The target was a DUF3820 family protein: MNLGSSPDPNHLIELANYKMPFGKYEGRYLANIPEYYFVWFKQKGFPEGKLGRMMAEMYELKLNGLEGLVQKLIKK

The starting antibody Fv, numbered sequentially along each chain: VH: EVQLVESGGGLVQPGGSLRLSCAASGFSPSRLGAHWVRQAPGKGLEWVASIFPSVSFSSYADSVKGRFTISADTSKNTAYLQMNSLRAEDTAVYYCARAGSSSVSGPYRRGFAYWGQGTLVTVSS VL: DIQMTQSPSSLSASVGDRVTITCRASQSIDRILAWYQQKPGKAPKLLIYSAFIRNSGVPSRFSGSRSGTDFTLTISSLQPEDFATYYCQQKKGSTRTFGQGTKVEIK

Folding the sequences together gives this model.
């Protein structure tokens, strides 16, 4: 099965608007949380479930300099 | 042991098509990005395309946009490059590459830490 | 797109020399820069990522530094196995552009 070769706009929009539900950055869009916080979670393990998947995806975007793609999708 | 193996290169006429594959082994199945880099004979490295399956995103060098399509099958840990409307200037060794880590607990390397040995594509009449 | 201007395009050096190779980015790329070594007929090998961090197994004579948009690869004491072509690569945004390369040759 081939994964799409282009972005799924709905997934990227959801990722862009996903907020941290606890901790130091509670209520902040994941896209606006500093990279060092994701490094800490990477070392300890991301949370189970949807939050963990979203955090891992956001971390990949930050590591590859791609967070700008989702930051412009944040709803105002 | 981590290994990337390209296949699918060969001789093709201008206007033709080829599909390259990059099979990864020694990685845990992952949604980490995959990349294609080419090198024309006697020339430098040129980035061609990248795919990030976890966010369903791909990007292309201007020289190949509209002609090449990168895709991935994460269940097979394999990336693909579909090359259409081939031109003589597409003649190169095509490498696949990956950044990141081969294990969950290893350091994430932002550069392309893993490379295949390349597959030659020759576009010639 | 971000342009990477690598200099020099080639240099000659002797074993034991200190060698410096520079890449200038056309705009800020933060520290999202990597250095690669390539020998003829071989795939590139990652030396440095995030401008400063040596990849596993890379000798300590290789180091990276940054001043603004200028990035430098330094080989503190050139060894016979270091004669190769070196490339920088930026990874900010959606593109992954390489510099044109620097060939390091025996003097």
């Amino acid at each position: 099965m081939n994964l799409g070769s282009s972005p799924d706009p709905n997934h990227l929009i959801e990722l862009a608007n996903y907020k941290m539900p606890f901790g130091k950055y509670e209520g902040r869009y994941l896209a606006n949380i500093p990279e060092y916080y994701f490094v800490w979670f990477k070392q300890k393990g991301f949370p189970e479930g949807k939050l963990g998947r979203m955090m891992a995806e956001m971390y990949e975007l930050k590591l590859n300099g791609l967070e700008g793609l989702v930051q412009k999708l944040i709803k105002k | 042991e981590v290994q990337l193996v390209e296949s699918g290169g060969g001789l093709v006429q201008p206007g033709g098509s080829l599909r390259l594959s990059c099979a990864a082994s020694g990685f845990s199945p992952s949604r980490l990005g995959a990349h294609w880099v080419r090198q024309a004979p006697g020339k430098g490295l040129e980035w061609v395309a990248s795919i990030f399956p976890s966010v369903s995103f791909s990007s292309y060098a201007d020289s190949v946009k509209g002609r090449f399509t990168i895709s991935a099958d994460t269940s097979k840990n394999t990336a693909y490059l579909q090359m259409n409307s081939l031109r003589a200037e597409d003649t190169a060794v095509y490498y696949c590459a990956r950044a990141g880590s081969s294990s969950v607990s290893g350091p994430y390397r932002r550069g392309f830490a893993y490379w295949g040995q390349g597959t030659l594509v020759t576009v010639s009449s | 797109d971000i342009q990477m201007t690598q200099s020099p395009s080639s240099l000659s050096a002797s074993v034991g020399d200190r060698v410096t190779i520079t890449c200038r980015a056309s705009q800020s790329i933060d520290r999202i820069l990597a250095w690669y070594q390539q020998k003829p007929g071989k795939a590139p090998k990652l030396l440095i990522y995030s401008a400063f961090i040596r990849n596993s197994g890379v000798p300590s004579r290789f180091s990276g530094s940054r001043s603004g948009t200028d990035f430098t690869l330094t080989i503190s004491s050139l060894q016979p196995e270091d004669f190769a072509t070196y490339y920088c690569q930026q990874k900010k945004g959606s593109t992954r552009t390489f510099g044109q390369g620097t060939k390091v040759e025996i003097k």

Every structure and outcome described here came from computational prediction, and none was measured in an experiment.

## Mutant 1

Consider heavy-chain V55D+S56I. V55 had rested against target E57 and L61, while S56 had touched target P7 and D8, sharing a backbone hydrogen bond with D8. Relative to the running best, here the starting design, predicted affinity was lowered. The mutant could not be placed reliably on the target and was dropped. An aspartate beside a glutamate and a leucine plausibly brought both charge repulsion and a loss of nonpolar contact, though S56I may also have contributed.

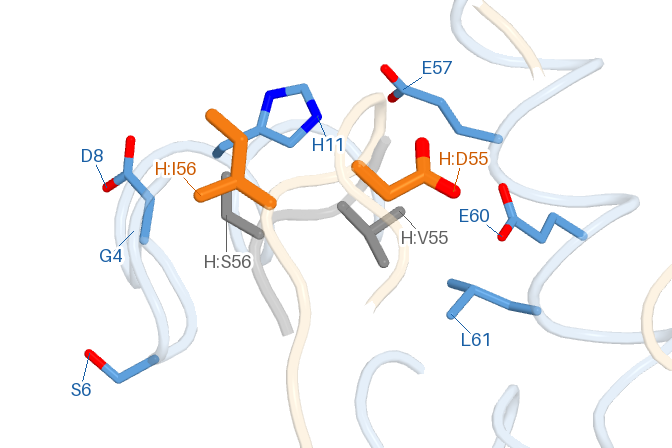
Heavy-chain V55D+S56I laid onto the earlier pose near target D8, E57 and L61, with old side chains gray, new ones orange and target residues blue. These views use one predicted model apiece and draw its polar contacts as dashes; the discussion ignores those that don't recur across predictions.

## Mutant 2

Heavy-chain F57Y+Y108M changed a phenylalanine lying against target L66 and L69, and a tyrosine that touched target L63 and hydrogen-bonded to N64. For this binder, the pair was predicted to help binding, and it was carried forward.

The pose shifted. Heavy-chain Y57 still met those leucines, and M108 reached target E35, V39, Y59, K62 and L63. Heavy-chain A99 gained contact with target L63 and heavy-chain R110 bonded to the target K62 backbone, while heavy-chain S54 lost its bond to target E60. Flexible methionine may have followed this helical surface better than a rigid ring, but neither edit was tested alone.

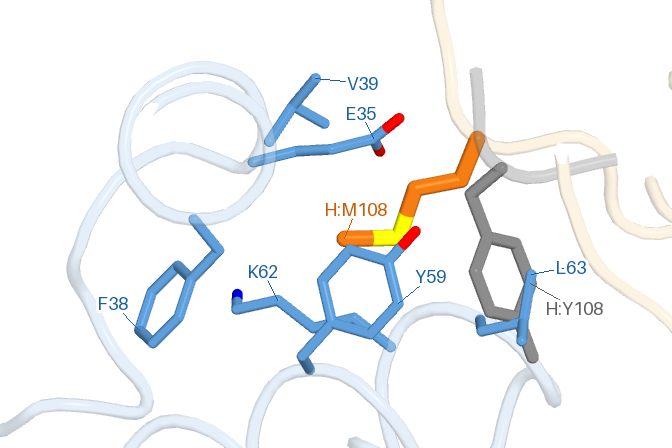
Heavy-chain Y108M among target E35, V39, Y59, K62 and L63, with the old binder laid onto the new pose.

## Mutant 3

Heavy-chain P53M+Y57F replaced a proline that grazed target S6 and P7, and the tyrosine on target L66 and L69. Computed affinity decreased relative to the running best, which was retained. No dependable pose emerged. Proline restricts the backbone, so removing it may have loosened CDR-H2, although the lost tyrosine hydroxyl could also have mattered.

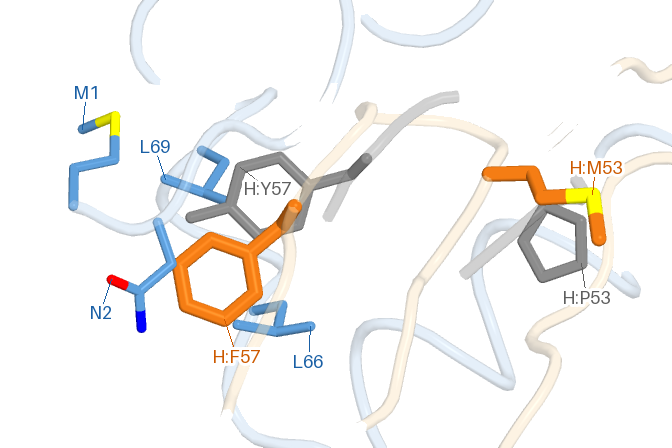
Heavy-chain P53M+Y57F with target M1, N2, L66 and L69.

## Mutant 4

Consider heavy-chain F52L, at a CDR-H2 position whose ring lay against target N64 and L66. Relative to the running best, modelled affinity was raised, and the edit was kept. Leucine preserved those contacts and added target E60 and L61, while light-chain K91 came against target L66. A smaller, branched hydrophobic side chain probably fitted the end of this target helix better than a flat ring.

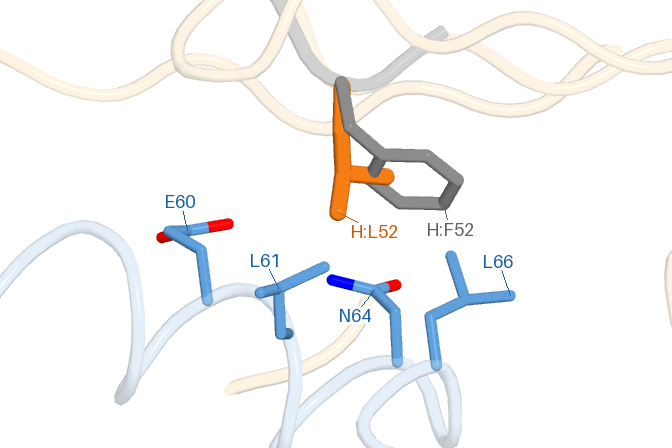
Heavy-chain F52L beside target E60, L61, N64 and L66.

## Mutant 5

This mutant combined heavy-chain G33R + light-chain K91W. The glycine had only brushed target E60, and the lysine had touched target G65 and L66, bonding to the G65 backbone. The combination was predicted to hinder binding and was discarded.

Arginine formed a salt bridge with target E60 and touched L63, but tryptophan only skimmed the target. Despite new hydrogen bonds from CDR-H3, heavy-chain H35 lost its bond to target N64, and heavy-chain L52 lost target E60 and L61. The salt bridge apparently could not repay the disturbance from these bulky replacements.

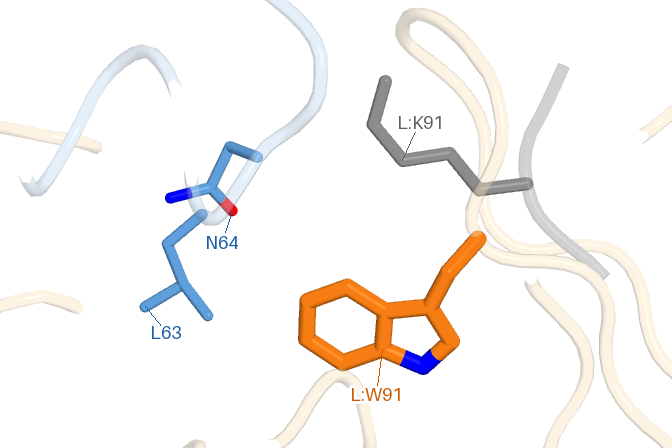
Light-chain K91W near target L63 and N64, with the old binder laid onto the new pose.

## Mutant 6

Heavy-chain S103D altered a CDR-H3 serine in marginal contact with target K42. Predicted affinity roughly matched the running best, so serine stayed. The aspartate found no lasting partner, and heavy-chain S105 lost contact with target Q43. The new charge probably faced solvent: a nearby lysine did not guarantee a salt bridge.

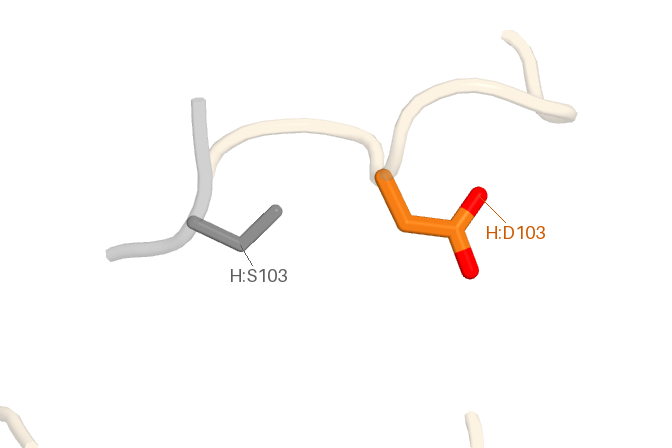
Heavy-chain S103D with the old binder laid onto the new pose and no target residue near enough to draw.

## Mutant 7

Consider heavy-chain Y57H, where tyrosine covered target L66 and L69. Relative to the running best, expected affinity was neither clearly raised nor lowered, and tyrosine remained. Histidine touched the same leucines, suggesting that a smaller, more polar ring could cover this patch about as well.

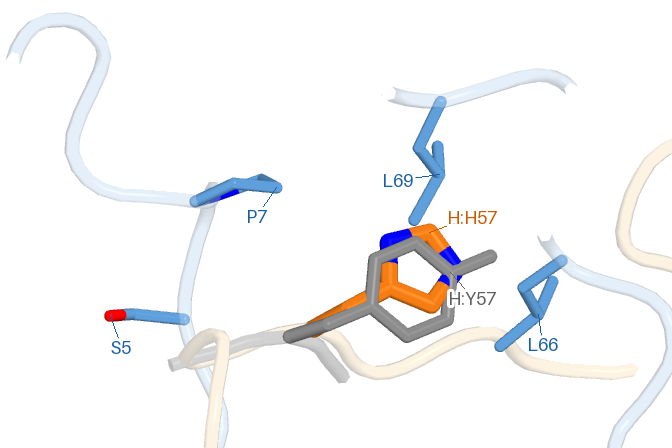
Heavy-chain Y57H with target S5, P7, L66 and L69.

## Mutant 8

Heavy-chain L52H+S105L replaced the leucine contacting target E60, L61, N64 and L66, and a serine against target Q43. For this binder, the pair was predicted to hinder binding severely, and it was rejected. There was no trustworthy pose to inspect. A polar ring may have been poorly suited to the leucine's partly hydrophobic site, but its effect could not be separated from that of S105L.

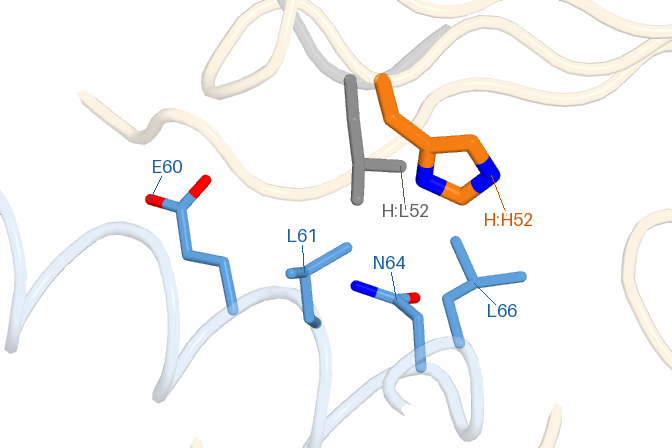
Heavy-chain L52H beside target E60, L61, N64 and L66.

## Mutant 9

Heavy-chain G33W changed only the CDR-H1 glycine that grazed target E60. Computed affinity decreased sharply relative to the running best, and the edit was dropped. No binding arrangement was predicted with confidence. The likeliest explanation was that the space beside the target helix could not hold an indole ring.

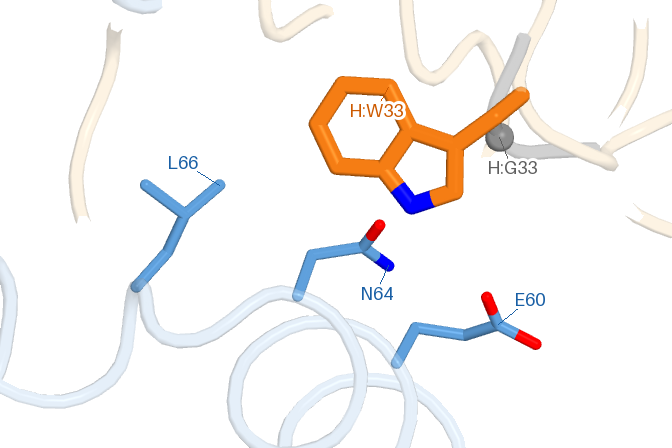
Heavy-chain G33W near target E60, N64 and L66.

## Mutant 10

Consider heavy-chain P29D+G33S. The proline had no consistent target contact, and the glycine lay just within reach of target E60. Relative to the running best, predicted affinity was raised, and both edits were carried forward.

Serine hydrogen-bonded to target N64, while aspartate had no stable partner. Heavy-chain L52 lost contact with target L61, and light-chain K91 stopped resting on target G65. A small hydroxyl-bearing side chain plausibly added a bond without crowding, though P29D could have acted through loop shape or charge.

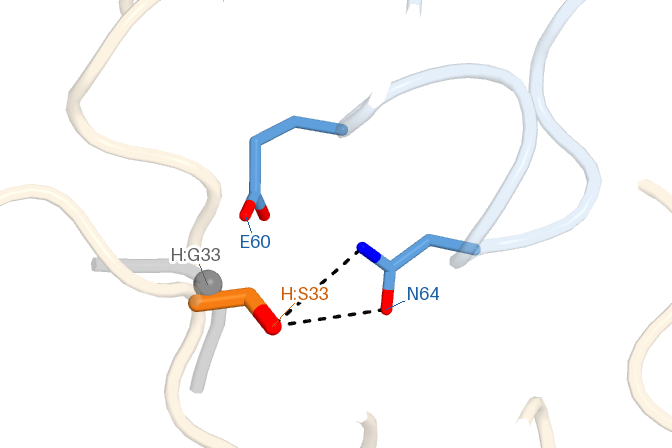
Heavy-chain G33S beside target E60 and N64.

## Mutant 11

Heavy-chain L52F restored the starting residue where leucine touched target N64 and L66. For this binder, the reversal was predicted to hinder binding greatly, so leucine stayed.

Phenylalanine reached the same residues, but the pose moved. Heavy-chain R109 gained salt bridges to target E35 and E67, while heavy-chain H35, A99 and R110 lost their respective interactions with target N64, L63 and E35. The larger ring seemingly fitted only by displacing the binder from contacts elsewhere.

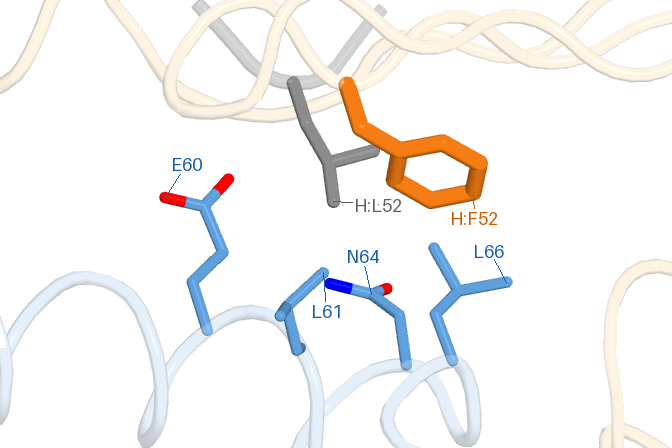
Heavy-chain L52F with target E60, L61, N64 and L66.

## Mutant 12

Heavy-chain M108L exchanged the CDR-H3 methionine lying among target E35, V39, Y59, K62 and L63. Modelled affinity decreased relative to the running best, and methionine was retained. Leucine kept all those neighbours and added a backbone hydrogen bond to target E35. Some packing was gained elsewhere, while heavy-chain Y57 lost target P7. These contacts did not explain the decline; perhaps an unbranched chain fitted the site more comfortably.

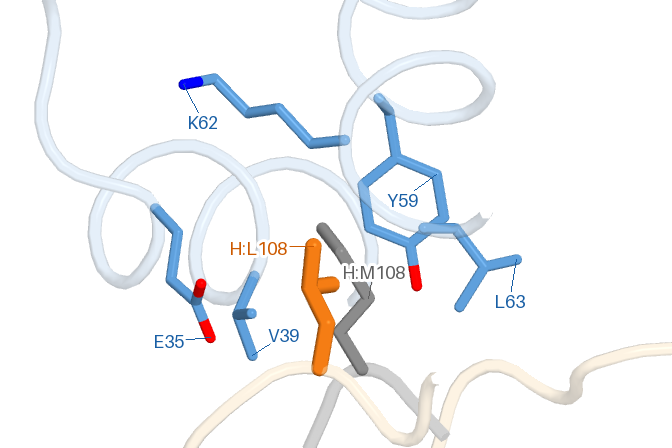
Heavy-chain M108L among target E35, V39, Y59, K62 and L63.

## Mutant 13

Consider heavy-chain S54I, at a CDR-H2 serine that scarcely reached target E57 and E60. Relative to the running best, computed affinity was raised, and the edit was kept. Isoleucine lay against target A56, E57 and E60. Glutamates have nonpolar stems beneath their charged tips, and together with the alanine these probably offered a useful surface for a hydrophobic side chain.

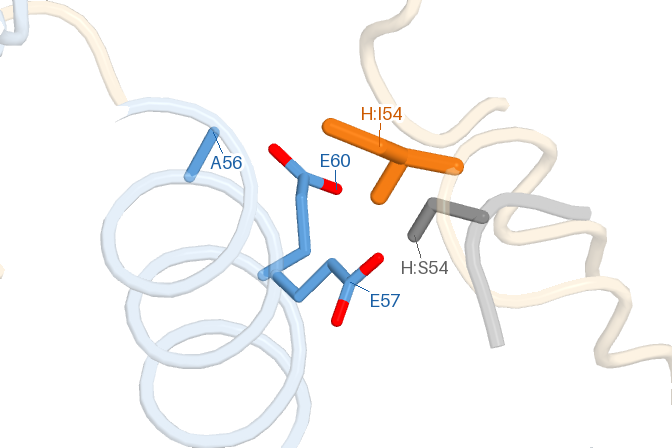
Heavy-chain S54I beside target A56, E57 and E60.

## Mutant 14

Heavy-chain S33F+S103G removed one serine that hydrogen-bonded to target E60 and N64 and another that brushed target Q43. The pair was predicted to hinder binding and was set aside.

Phenylalanine touched target E60, L63 and N64 without those bonds, and the glycine backbone bonded to target K42. The pose shifted, and heavy-chain S58 and Y60 lost interactions with target S5 and G4. Bulk at heavy-chain position 33 was the likelier cause, in keeping with the arginine and tryptophan mutants.

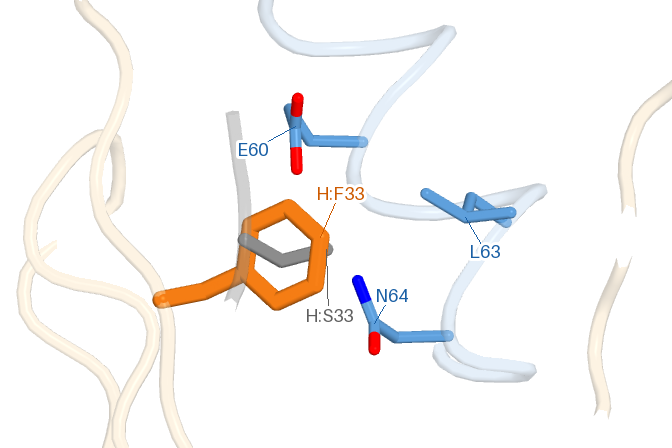
Heavy-chain S33F near target E60, L63 and N64.

## Mutant 15

Heavy-chain V55L+R110K changed a valine against target P7 and E57, and an arginine that formed a salt bridge with target E35, bonded to the K62 backbone and touched L63. Predicted affinity increased relative to the running best, and both edits were adopted.

Leucine kept the valine's contacts and extended to target L61. Lysine preserved the salt bridge and the target L63 contact but gave up the backbone bond. The leucine's longer hydrophobic reach offered a plausible reason, although the pairing left the credit unresolved.

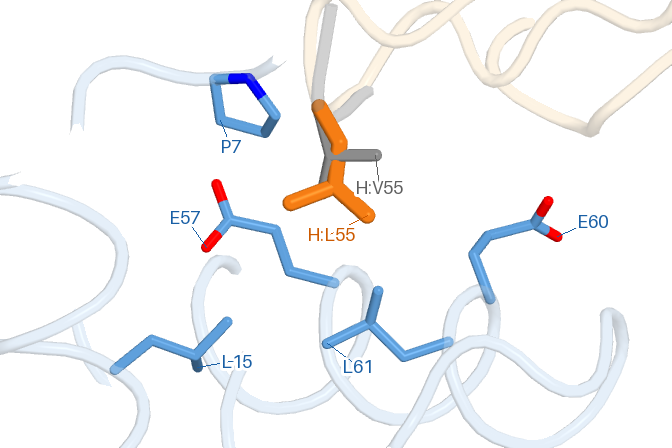
Heavy-chain V55L with target P7, L15, E57, E60 and L61.

## Mutant 16

Consider heavy-chain H35T+I54N. Histidine had hydrogen-bonded to target N64, and isoleucine had covered target A56, E57 and E60. Relative to the running best, expected affinity was lowered, and neither edit was kept. Threonine made no persistent contact, asparagine merely grazed target E57, and heavy-chain S33 lost its backbone bond to target E60. Threonine was probably too short and asparagine too polar, and either could have accounted for the result.

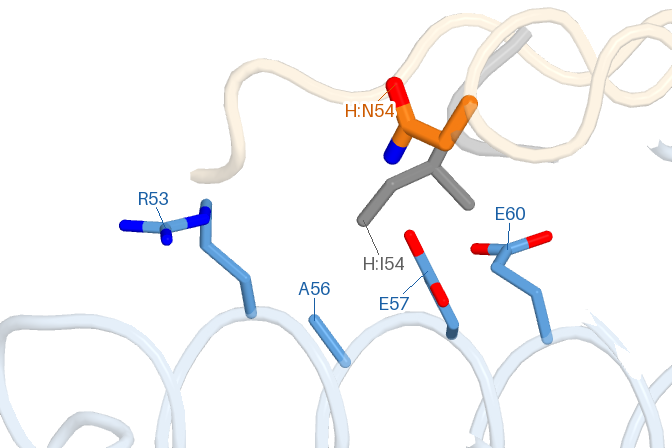
Heavy-chain I54N near target R53, A56, E57 and E60.

## Mutant 17

Heavy-chain L52P+Y57F replaced the leucine on target E60, N64 and L66, and the tyrosine on target P7, L66 and L69. For this binder, the pair was predicted to hinder binding severely, and it was rejected. The pose was too uncertain for contacts to be read. Proline lacks both leucine's reach and a backbone hydrogen-bond donor, so it may have distorted CDR-H2, with Y57F possibly adding to the loss.

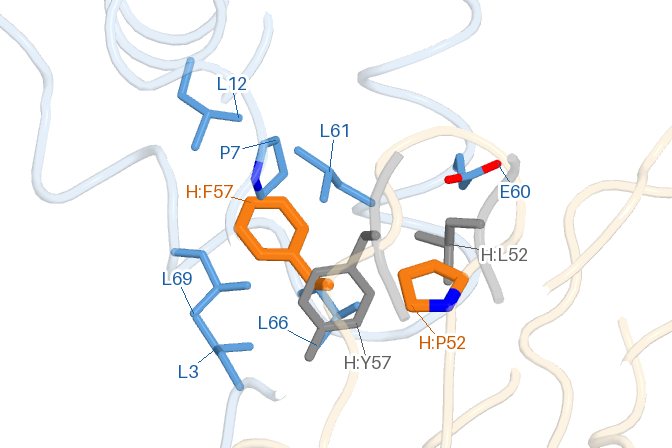
Heavy-chain L52P+Y57F with target P7, E60, L61, L66 and L69.

## The resulting design

The overall best was mutant 15: VH: EVQLVESGGGLVQPGGSLRLSCAASGFSDSRLSAHWVRQAPGKGLEWVASILPILSYSSYADSVKGRFTISADTSKNTAYLQMNSLRAEDTAVYYCARAGSSSVSGPMRKGFAYWGQGTLVTVSS VL: DIQMTQSPSSLSASVGDRVTITCRASQSIDRILAWYQQKPGKAPKLLIYSAFIRNSGVPSRFSGSRSGTDFTLTISSLQPEDFATYYCQQKKGSTRTFGQGTKVEIK

It carried heavy-chain P29D+G33S+F52L+S54I+V55L+F57Y+Y108M+R110K with an unchanged light chain. Its predicted binding was far better than that of the starting design, and its interface was modelled with confidence.

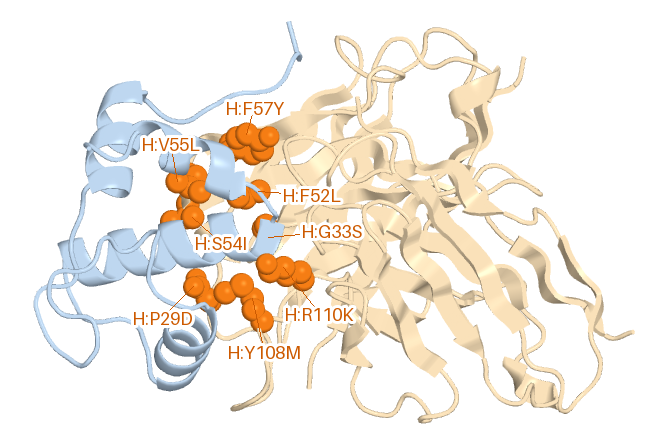
The whole final complex, with the target pale blue, the binder pale orange and side chains that differ from the start as orange spheres.

## What the predictions favored

The predictions favored a binder that covered target A56 through L69 with well-fitted hydrophobic side chains. In heavy-chain CDR-H2, single edits supported leucine over phenylalanine at 52 and isoleucine over serine at 54. Leucine at 55 succeeded as part of a pair, and position 57 accepted tyrosine or histidine. In CDR-H3, methionine was preferred to leucine at 108, and lysine at 110 maintained the salt bridge to target E35.

Polar recognition centred on target N64, which was hydrogen-bonded by heavy-chain S33 and H35 and, through its backbone, by light-chain R96. Light-chain K91 and G93 held the neighbouring target backbone at L63 and G65. Farther out, heavy-chain S56, S58 and nearby framework residues engaged the target's N-terminal loop, and heavy-chain D29 paired with target K42 in the final model, though the value of these contacts was never isolated.

The predictions disfavored bulk at heavy-chain position 33 and a return to phenylalanine at 52. Paired edits also cautioned, less conclusively, against histidine or proline at heavy-chain 52, asparagine at 54, aspartate at 55, and the removal of H35 or P53. New salt bridges did not rescue mutants that disturbed the surrounding contacts, so the favored side chains were those that filled the available space while leaving the bonds to target N64 supported.